# Edits to a minibinder against bacterial ribonuclease P protein

The target is the protein component of bacterial ribonuclease P.

Target sequence: MSTLNFPKSARLLRPAEFKNVFNDPVRFSRNGVIVLARKTASGTARVGLAVAKKHVKRAHERNRIKRLARETFRLHPVRNCGMDCVVLVRHGVAEASNEELRTALNAAWKRLFEQCAAS

Starting binder sequence: DERERRRERRALRLLSKLRDKARAGDDDGAIAAFAAFVFVYAASDSPNMDRLFELALRTYDEVIAERRRRRQ

Co-folded model of the target and the binder:
Amino acid sequence: MSTLNFPKSARLLRPAEFKNVFNDPVRFSRNGVIVLARKTASGTARVGLAVAKKHVKRAHERNRIKRLARETFRLHPVRNCGMDCVVLVRHGVAEASNEELRTALNAAWKRLFEQCAAS
Amino acid sequence: DERERRRERRALRLLSKLRDKARAGDDDGAIAAFAAFVFVYAASDSPNMDRLFELALRTYDEVIAERRRRRQ
């Protein structure tokens, strides 16, 4: 079993899917990264990303941010919590190092996992 | 560029819709408008979109906070 893959079924891609998350989310914000998350009825867990072109104009930098978000989620126990997560990026995110982004994302996953584990 | 101007006009309409729905207490309509706004924002390279996003986010946060108060 490979835990390194991030299949298409683990992605949020459509506005309606984002709307479901935004309905009553847990929110975490750090260093230009906002994470909004909500438990799913199905028990599946997905990550959607909205990375603004103006903040991250180079395509490989946008892919870097998406990869870090998906990688950190996949490797964290939060992936087993049945939560759909939306990652929004805003001003300042392109200036963050990989370490800073991983720290912010892992802080978000920890916060979500604590809420998932307590229920 | 004409494509970016269309995106900005759509963002303004969605922000207006979000604020109108929020004022009317239509939480579901407001949340839908915010979700649509996020997609337009993500596709845009206009500097004006940062200000619009911050207004949209603030309005959305108020909608969620008010709904939570009503559901207690």

All structures and binding outcomes here are computed predictions, not experimental measurements.

## 1. Position 47

The first design has aspartate in place of the binder's Pro47, a loop residue with no stable target contact. With aspartate introduced, predicted affinity holds steady. Asp47 forms a salt bridge with the target's Lys54, which may add little because the binder's Asp50 already pairs with that lysine. The starting design remains the reference.

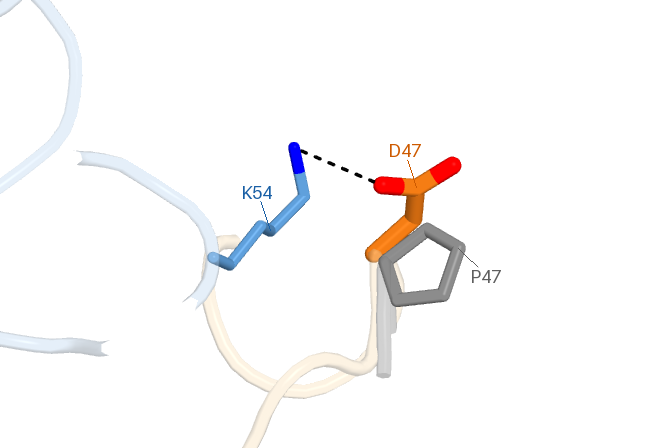
Aspartate in place of Pro47 beside target Lys54, with the old side chain gray, the new one orange and the target blue. Throughout, dashed lines are the polar contacts of just the one model drawn; the text follows the consensus of the predictions, so the two can differ.

## 2. Positions 57 and 60

In the binder's third helix, glycine replaces Leu57, which rests against target Arg27. Phenylalanine replaces Tyr60, which packs against target Phe22 and hydrogen-bonds to its backbone. Predicted binding after these edits is weaker, and both are dropped. The binder shifts: Phe60 meets target Pro25, Gly57 makes a backbone hydrogen bond to Arg27, and the second helix loses contacts with target Arg14 and Lys19. Losing the tyrosine hydroxyl or having a flexible glycine in the helix could explain this.

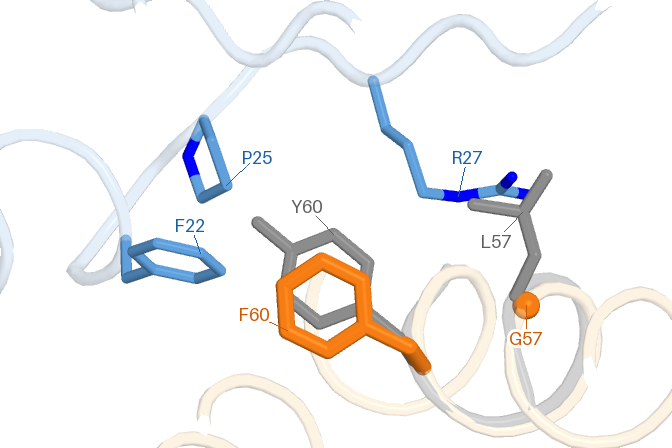
Gly57 and Phe60 near target Phe22, Pro25 and Arg27, with the old binder overlaid on the new pose.

## 3. Position 39

This design has methionine in place of Phe39, which reaches from the binder's second helix to target Arg14, Pro15 and Phe18. With methionine, computed binding comes out about equal to the reference, which stands. Met39 keeps Pro15 and Phe18, suggesting that another sizeable nonpolar side chain can cover enough of this patch.

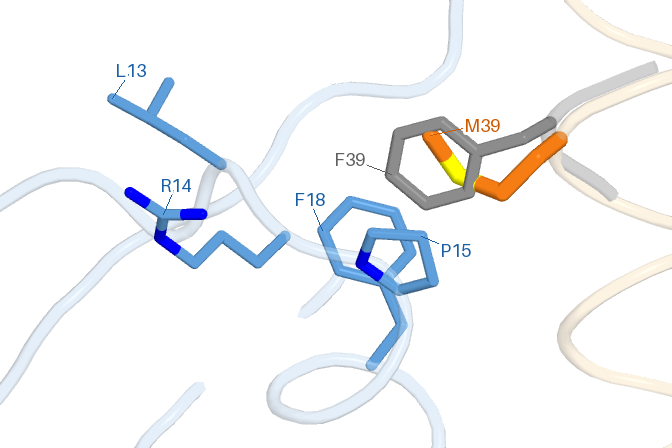
Methionine in place of Phe39, with target Leu13, Arg14, Pro15 and Phe18.

## 4. Positions 42 and 45

Lysine replaces the binder's Ala42, which touches target Ala50 and shares a backbone hydrogen bond with target Lys53. Glutamate replaces loop residue Asp45, which lies against target Lys54. In the model, this variant probably binds more strongly, and it becomes the reference. Lys42 keeps both contacts and adds a hydrogen bond to the backbone of target Leu49, while Glu45 only grazes target residues 53 to 55. The lysine's reach is a plausible cause, though neither edit is tested alone.

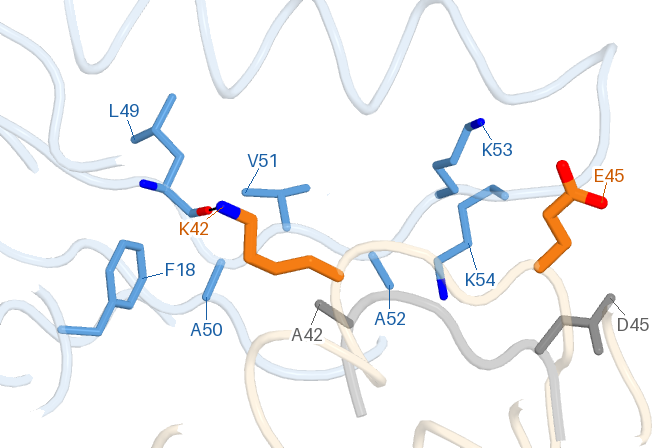
Lys42 and Glu45 beside target Phe18 and the stretch from Leu49 to Lys54.

## 5. Positions 41 and 44

Tryptophan replaces both the binder's Tyr41, which contacts target Ala52, and Ser44, which pairs backbone to backbone with target Lys53. Predicted binding strength seems level with the reference, so neither edit is kept. Trp41 spreads over target Ala50, Ala52 and Val89, but Trp44 hardly meets Lys53, and Lys42 loses its bond to Leu49. Added packing and lost hydrogen bonds may cancel.

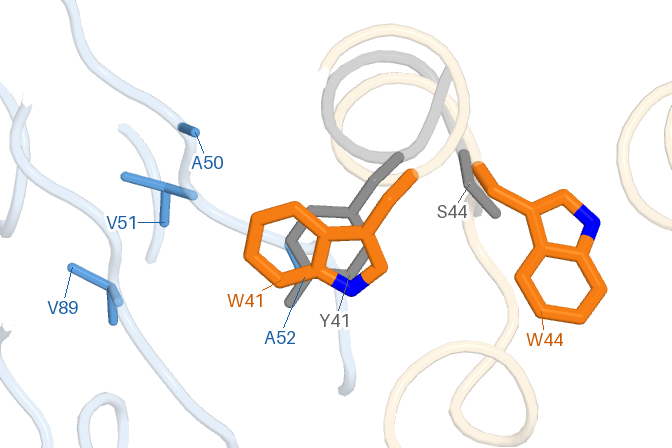
Trp41 and Trp44 with target Ala50, Val51, Ala52 and Val89.

## 6. Positions 32, 42 and 68

Valine replaces the binder's Ala32, which touches target Lys19, and histidine replaces Lys42, which engages target Leu49, Ala50 and Lys53. Lysine replaces Arg68, which bonds to target Asp24 and the backbone of Pro25. With these edits introduced, predicted affinity falls sharply, and the reference stands.

Val32 has no lasting contact, and Lys68 loses the Asp24 salt bridge. His42 bonds to the backbones of target Ala50 and Val89, but binder residues 42 and 44 both lose their backbone pairing with Lys53. The new contacts apparently cannot repay these losses.

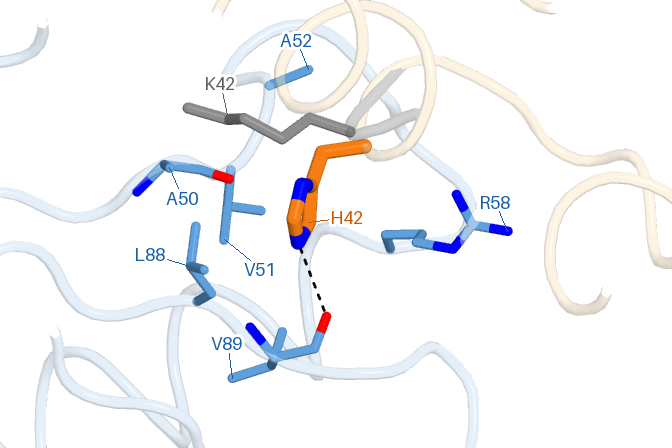
His42 near target Ala50, Leu88 and Val89, with the old binder overlaid on the new pose.

## 7. Positions 28 and 34

Lysine replaces the binder's Asp28, which brushes target Lys19 and Asn23, and valine replaces Phe34, which packs against target Phe22. Modelled binding after these edits is much weaker, and both are dropped. Lys28 finds no partner. Val34 still touches Phe22, but the binder's Ala35 no longer does. A smaller side chain may cover that ring poorly, and a positive charge near Lys19 may be repelled.

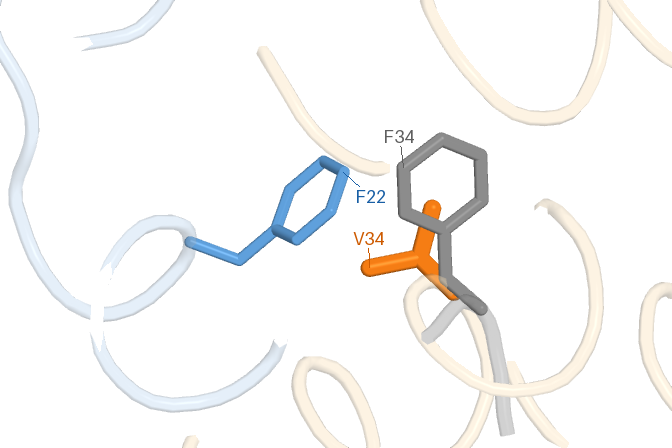
Valine in place of Phe34, beside target Phe22.

## 8. Positions 41, 45 and 68

Serine replaces the binder's Tyr41, which sits on target Ala52. Leucine replaces both Glu45, loosely near target Lys53, and Arg68, the partner of target Asp24 and Pro25. With these edits, predicted binding comes out weaker than for the reference, which stays. Leu45 packs against Lys53, but Ser41 scarcely reaches the target and Leu68 disengages. The binder's Asp50 also loses its salt bridge to Lys54. Losing a ring and two charge pairs probably outweighs the new packing.

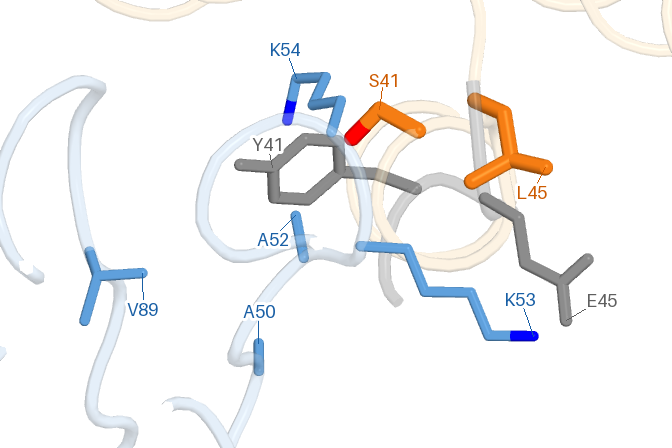
Ser41 and Leu45 with target Ala50, Ala52, Lys53, Lys54 and Val89.

## 9. Positions 42 and 61

Alanine replaces the binder's Lys42, which contacts target Leu49, Ala50 and Lys53. Methionine replaces Asp61, the salt-bridge partner of target Arg27. This variant is expected to bind far less strongly and is set aside. Ala42 keeps only Ala50, and Met61 lies against Arg27 without balancing its charge. The starting design also has Ala42, so the lost salt bridge may contribute to so large a drop.

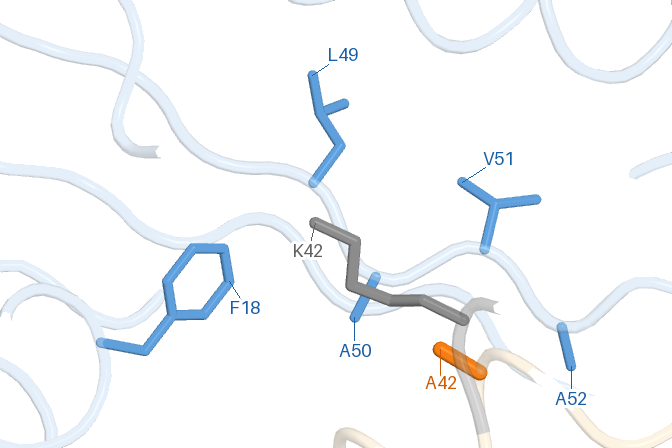
Alanine in place of Lys42, near target Phe18 and Leu49 to Ala52.

## 10. Position 17

This design has arginine in place of Lys17, a residue in the binder's first helix with no persistent target contact. Computed binding strength seems level with the reference, and the edit is not kept. Arg17 also stays clear of the target, so a swap that preserves charge probably changes little.

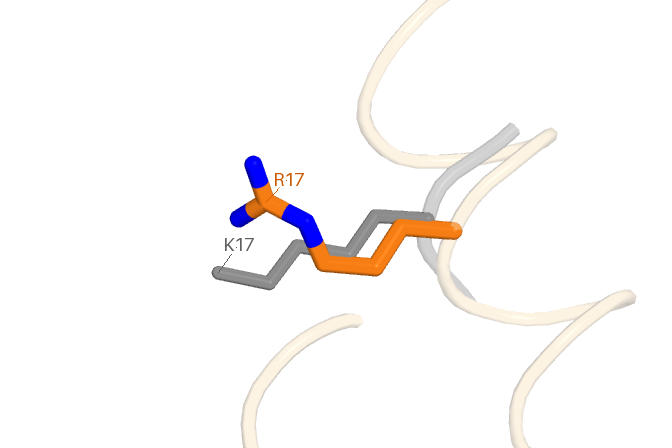
Arginine in place of Lys17, with no target residue close enough to draw.

## 11. Positions 45, 53 and 57

Alanine replaces the binder's Glu45, which skims target residues 53 to 55. Arginine replaces Phe53, which contacts target Leu88, and methionine replaces Leu57, lightly touching target Arg27 and Ile34. With these edits introduced, predicted affinity falls, and the reference stands.

Ala45 meets target His55, Arg53 bonds to the backbone of target Val89, and Met57 remains loosely engaged. The binder's Asp50 loses its salt bridge to Lys54. Trading nonpolar packing for positive charge may be costly on this basic surface.

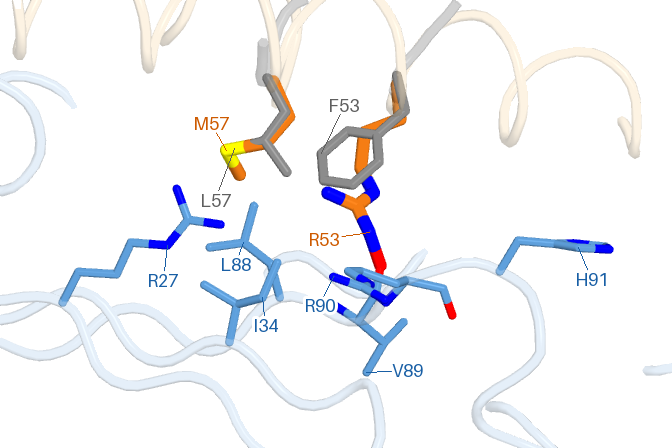
Arg53 and Met57 with target Arg27, Ile34 and Leu88 to His91.

## 12. Position 67

This design has glutamine in place of Arg67, which hydrogen-bonds from the binder's third helix to the side chain and backbone of target Asn23. Predicted binding after this edit is stronger, making it the new reference. Gln67 still bonds to Asn23, though no longer to its backbone, and the binder's Asp28 and Ile31 gain a salt bridge and packing, respectively, with target Lys19. Removing a positive charge may let the binder settle closer to that lysine.

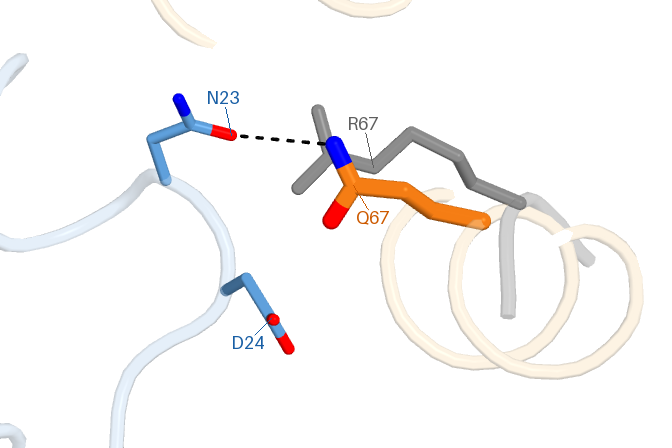
Glutamine in place of Arg67, beside target Asn23 and Asp24.

## 13. Positions 31, 32 and 35

Glutamate replaces the binder's Ile31 and Ala35, and tyrosine replaces Ala32. All three original residues touch target Lys19; Ile31 and Ala35 also meet Phe22, and Ile31 reaches Asn23. With these edits, computed binding comes out far weaker than for the reference, and they are discarded. The model cannot place this binder reliably, so its contacts are unknown. Charge and bulk probably disrupt the close nonpolar fit around Phe22.

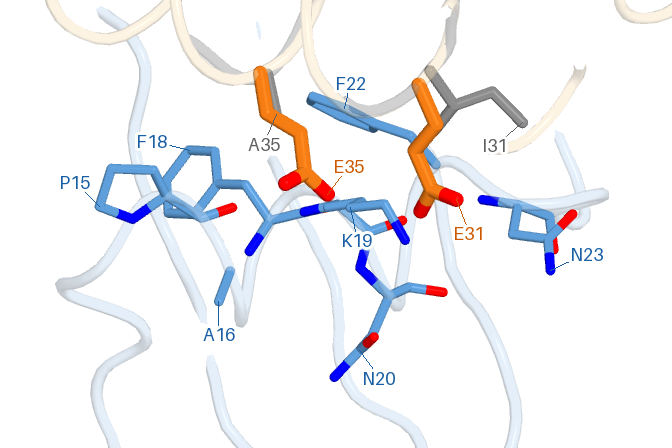
Glu31 and Glu35 near target Phe18, Lys19, Phe22 and Asn23, with the variant overlaid on the earlier pose.

## 14. Positions 35, 39 and 44

Proline replaces the binder's Ala35, which contacts target Lys19 and Phe22. Methionine replaces Phe39, which spans target Leu13, Arg14, Pro15 and Phe18, and glycine replaces Ser44, backbone-paired with target Lys53. This variant is predicted to bind much less strongly and is dropped.

Pro35 still packs and Gly44 keeps its bond, but Met39 retains only Phe18, and binder residues 28, 31 and 32 release Lys19. Since methionine alone is tolerated in design 3, distortion of the helix by proline is the likelier cause.

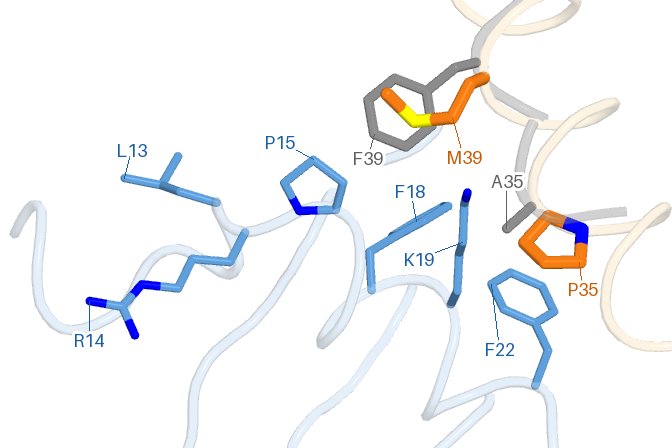
Pro35 and Met39 with target Leu13 to Pro15, Phe18, Lys19 and Phe22.

## 15. Position 61

This design has glutamate in place of the binder's Asp61, which pairs with target Arg27. Modelled binding strength seems level with the reference, which is retained. Glu61 preserves the salt bridge, suggesting that charge matters more here than length.

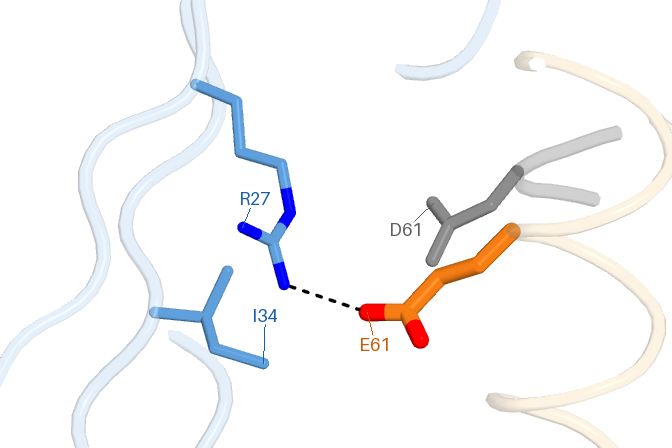
Glutamate in place of Asp61, with target Arg27 and Ile34.

## 16. Positions 45, 60 and 68

Glycine replaces the binder's Glu45, now resting on target Lys53. Glutamine replaces Tyr60, which packs and hydrogen-bonds at target Phe22, and tyrosine replaces Arg68, which holds target Asp24 and Pro25. With these edits introduced, predicted affinity falls steeply, and none is kept. Gly45 gains a backbone bond with Lys53, but Gln60 only grazes Phe22 and Tyr68 has no settled contact. Losing two anchors on neighbouring target residues is the likely cost.

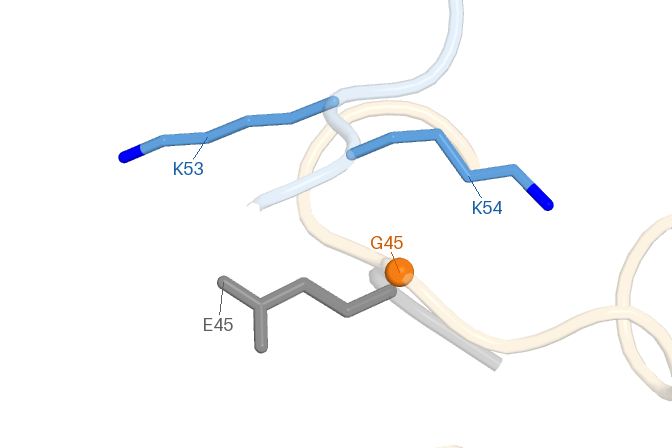
Glycine in place of Glu45, beside target Lys53 and Lys54.

## 17. Positions 31, 39 and 41

Glutamate replaces the binder's Ile31, which contacts target Lys19, Phe22 and Asn23. Alanine replaces Phe39, which covers target Leu13 to Pro15 and Phe18, and phenylalanine replaces Tyr41, next to target Ala52. Predicted binding after these edits is much weaker, and the reference stands. No dependable pose emerges. Design 13 shares both Glu31 and this result, which casts suspicion on that charge, although removing the Phe39 ring could also be responsible.

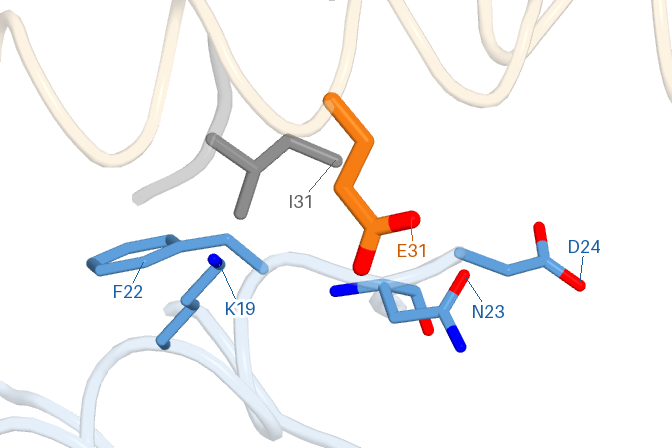
Glutamate in place of Ile31, with target Lys19, Phe22, Asn23 and Asp24.

## 18. Positions 39, 42 and 50

Histidine replaces the binder's Phe39, on the target patch from Leu13 to Phe18, and alanine replaces Lys42, which engages target Leu49 and Ala50. Glutamate replaces Asp50, which pairs with target Lys54 and touches His91. With these edits, computed binding comes out weaker than for the reference, so they are left behind.

His39 holds only Pro15, Ala42 trades the Leu49 bond for backbone pairing with Lys53, and Glu50 gives up the salt bridge while bonding to the His91 backbone. Two contacts with target Lys19 also disappear. Poorer nonpolar coverage and lost charge pairs may both contribute.

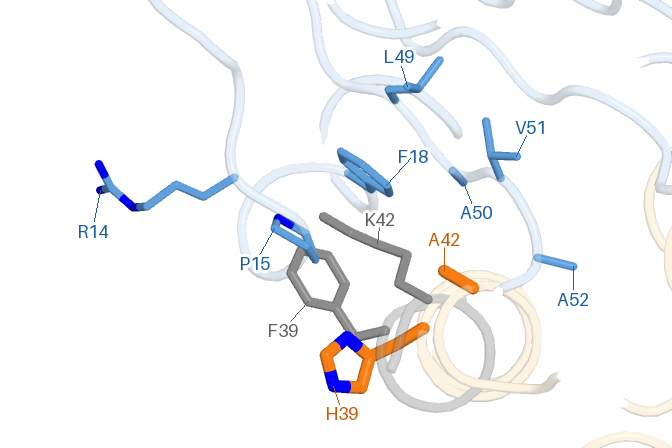
Ala42 and His39 with target Arg14, Pro15, Phe18 and Leu49 to Ala52.

## 19. Positions 32, 36 and 41

Glycine replaces the binder's Ala32, which touches target Lys19, and glutamate replaces Ala36, which has no regular contact. Tryptophan replaces Tyr41, which rests on target Ala52. In the model, this variant probably binds more strongly, and it becomes the reference.

Gly32 only brushes Lys19, and Glu36 only brushes target Pro15. Trp41 spans Ala52 and target Arg90, which the binder's Phe53 now also touches. The binder's Asp50 gains a bond to target His55, while Lys42 and Ser44 lose theirs to Leu49 and Lys53. The larger ring and added negative charge may both help, but Trp41 also appears in design 5 without a net gain, so no single edit earns the credit.

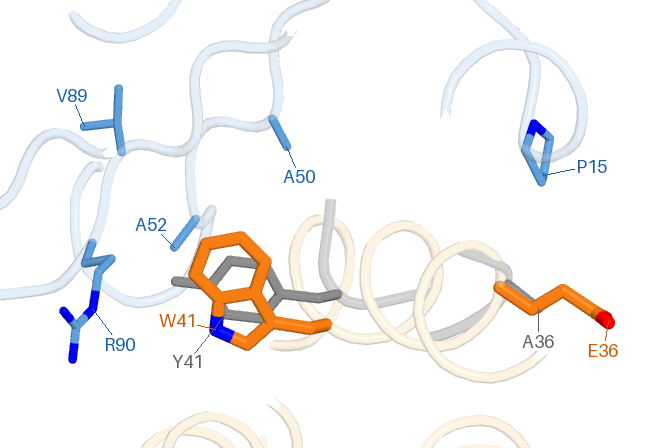
Trp41 and Glu36 with target Pro15, Ala50, Ala52, Val89 and Arg90.

## What the predictions favor

Design 19 is the best overall, with a confidently modelled interface and far stronger predicted binding than the start. It carries Gly32, Glu36, Trp41, Lys42, Glu45 and Gln67.

Final binder sequence: DERERRRERRALRLLSKLRDKARAGDDDGAIGAFAEFVFVWKASESPNMDRLFELALRTYDEVIAEQRRRRQ

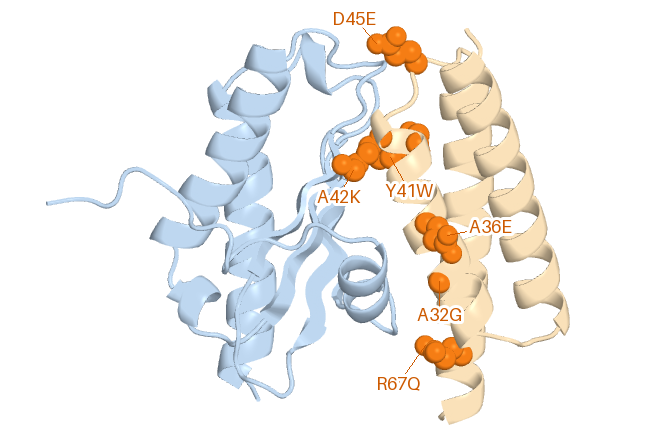
The final complex, with the target pale blue, the binder pale orange and side chains that differ from the start as orange spheres.

The predictions favor a nonpolar second helix against the target's Phe18, Lys19 and Phe22, built from the binder's Ile31, Phe34, small Ala35 and Val38. Position 39 suits phenylalanine or methionine. The binder's Tyr60 adds both a ring and a hydrogen bond at Phe22. Nearby, the best design sets aromatic residues at 41 and 53 against target Arg90, with Lys42 on target Ala50 and backbone-paired to Lys53.

Around this core, the predictions favor acids facing the target's basic residues: Asp28 for Lys19, Asp50 for Lys54, Glu54 for Arg90, and aspartate or glutamate at 61 for Arg27. Neutral glutamine suits position 67, beside target Asn23. The target's acidic Asp24 instead pairs with the binder's Arg68 and Arg71, and every design that replaces Arg68 fares worse.

The predictions argue against charge at binder positions 31 and 35, bulk at 32, proline within the second helix, and giving up the rings at 34, 53 and 60 or the established salt bridges. These cautions come from combined edits, so each is an inference. An extra contact alone, such as a second acid for target Lys54, need not improve predicted binding.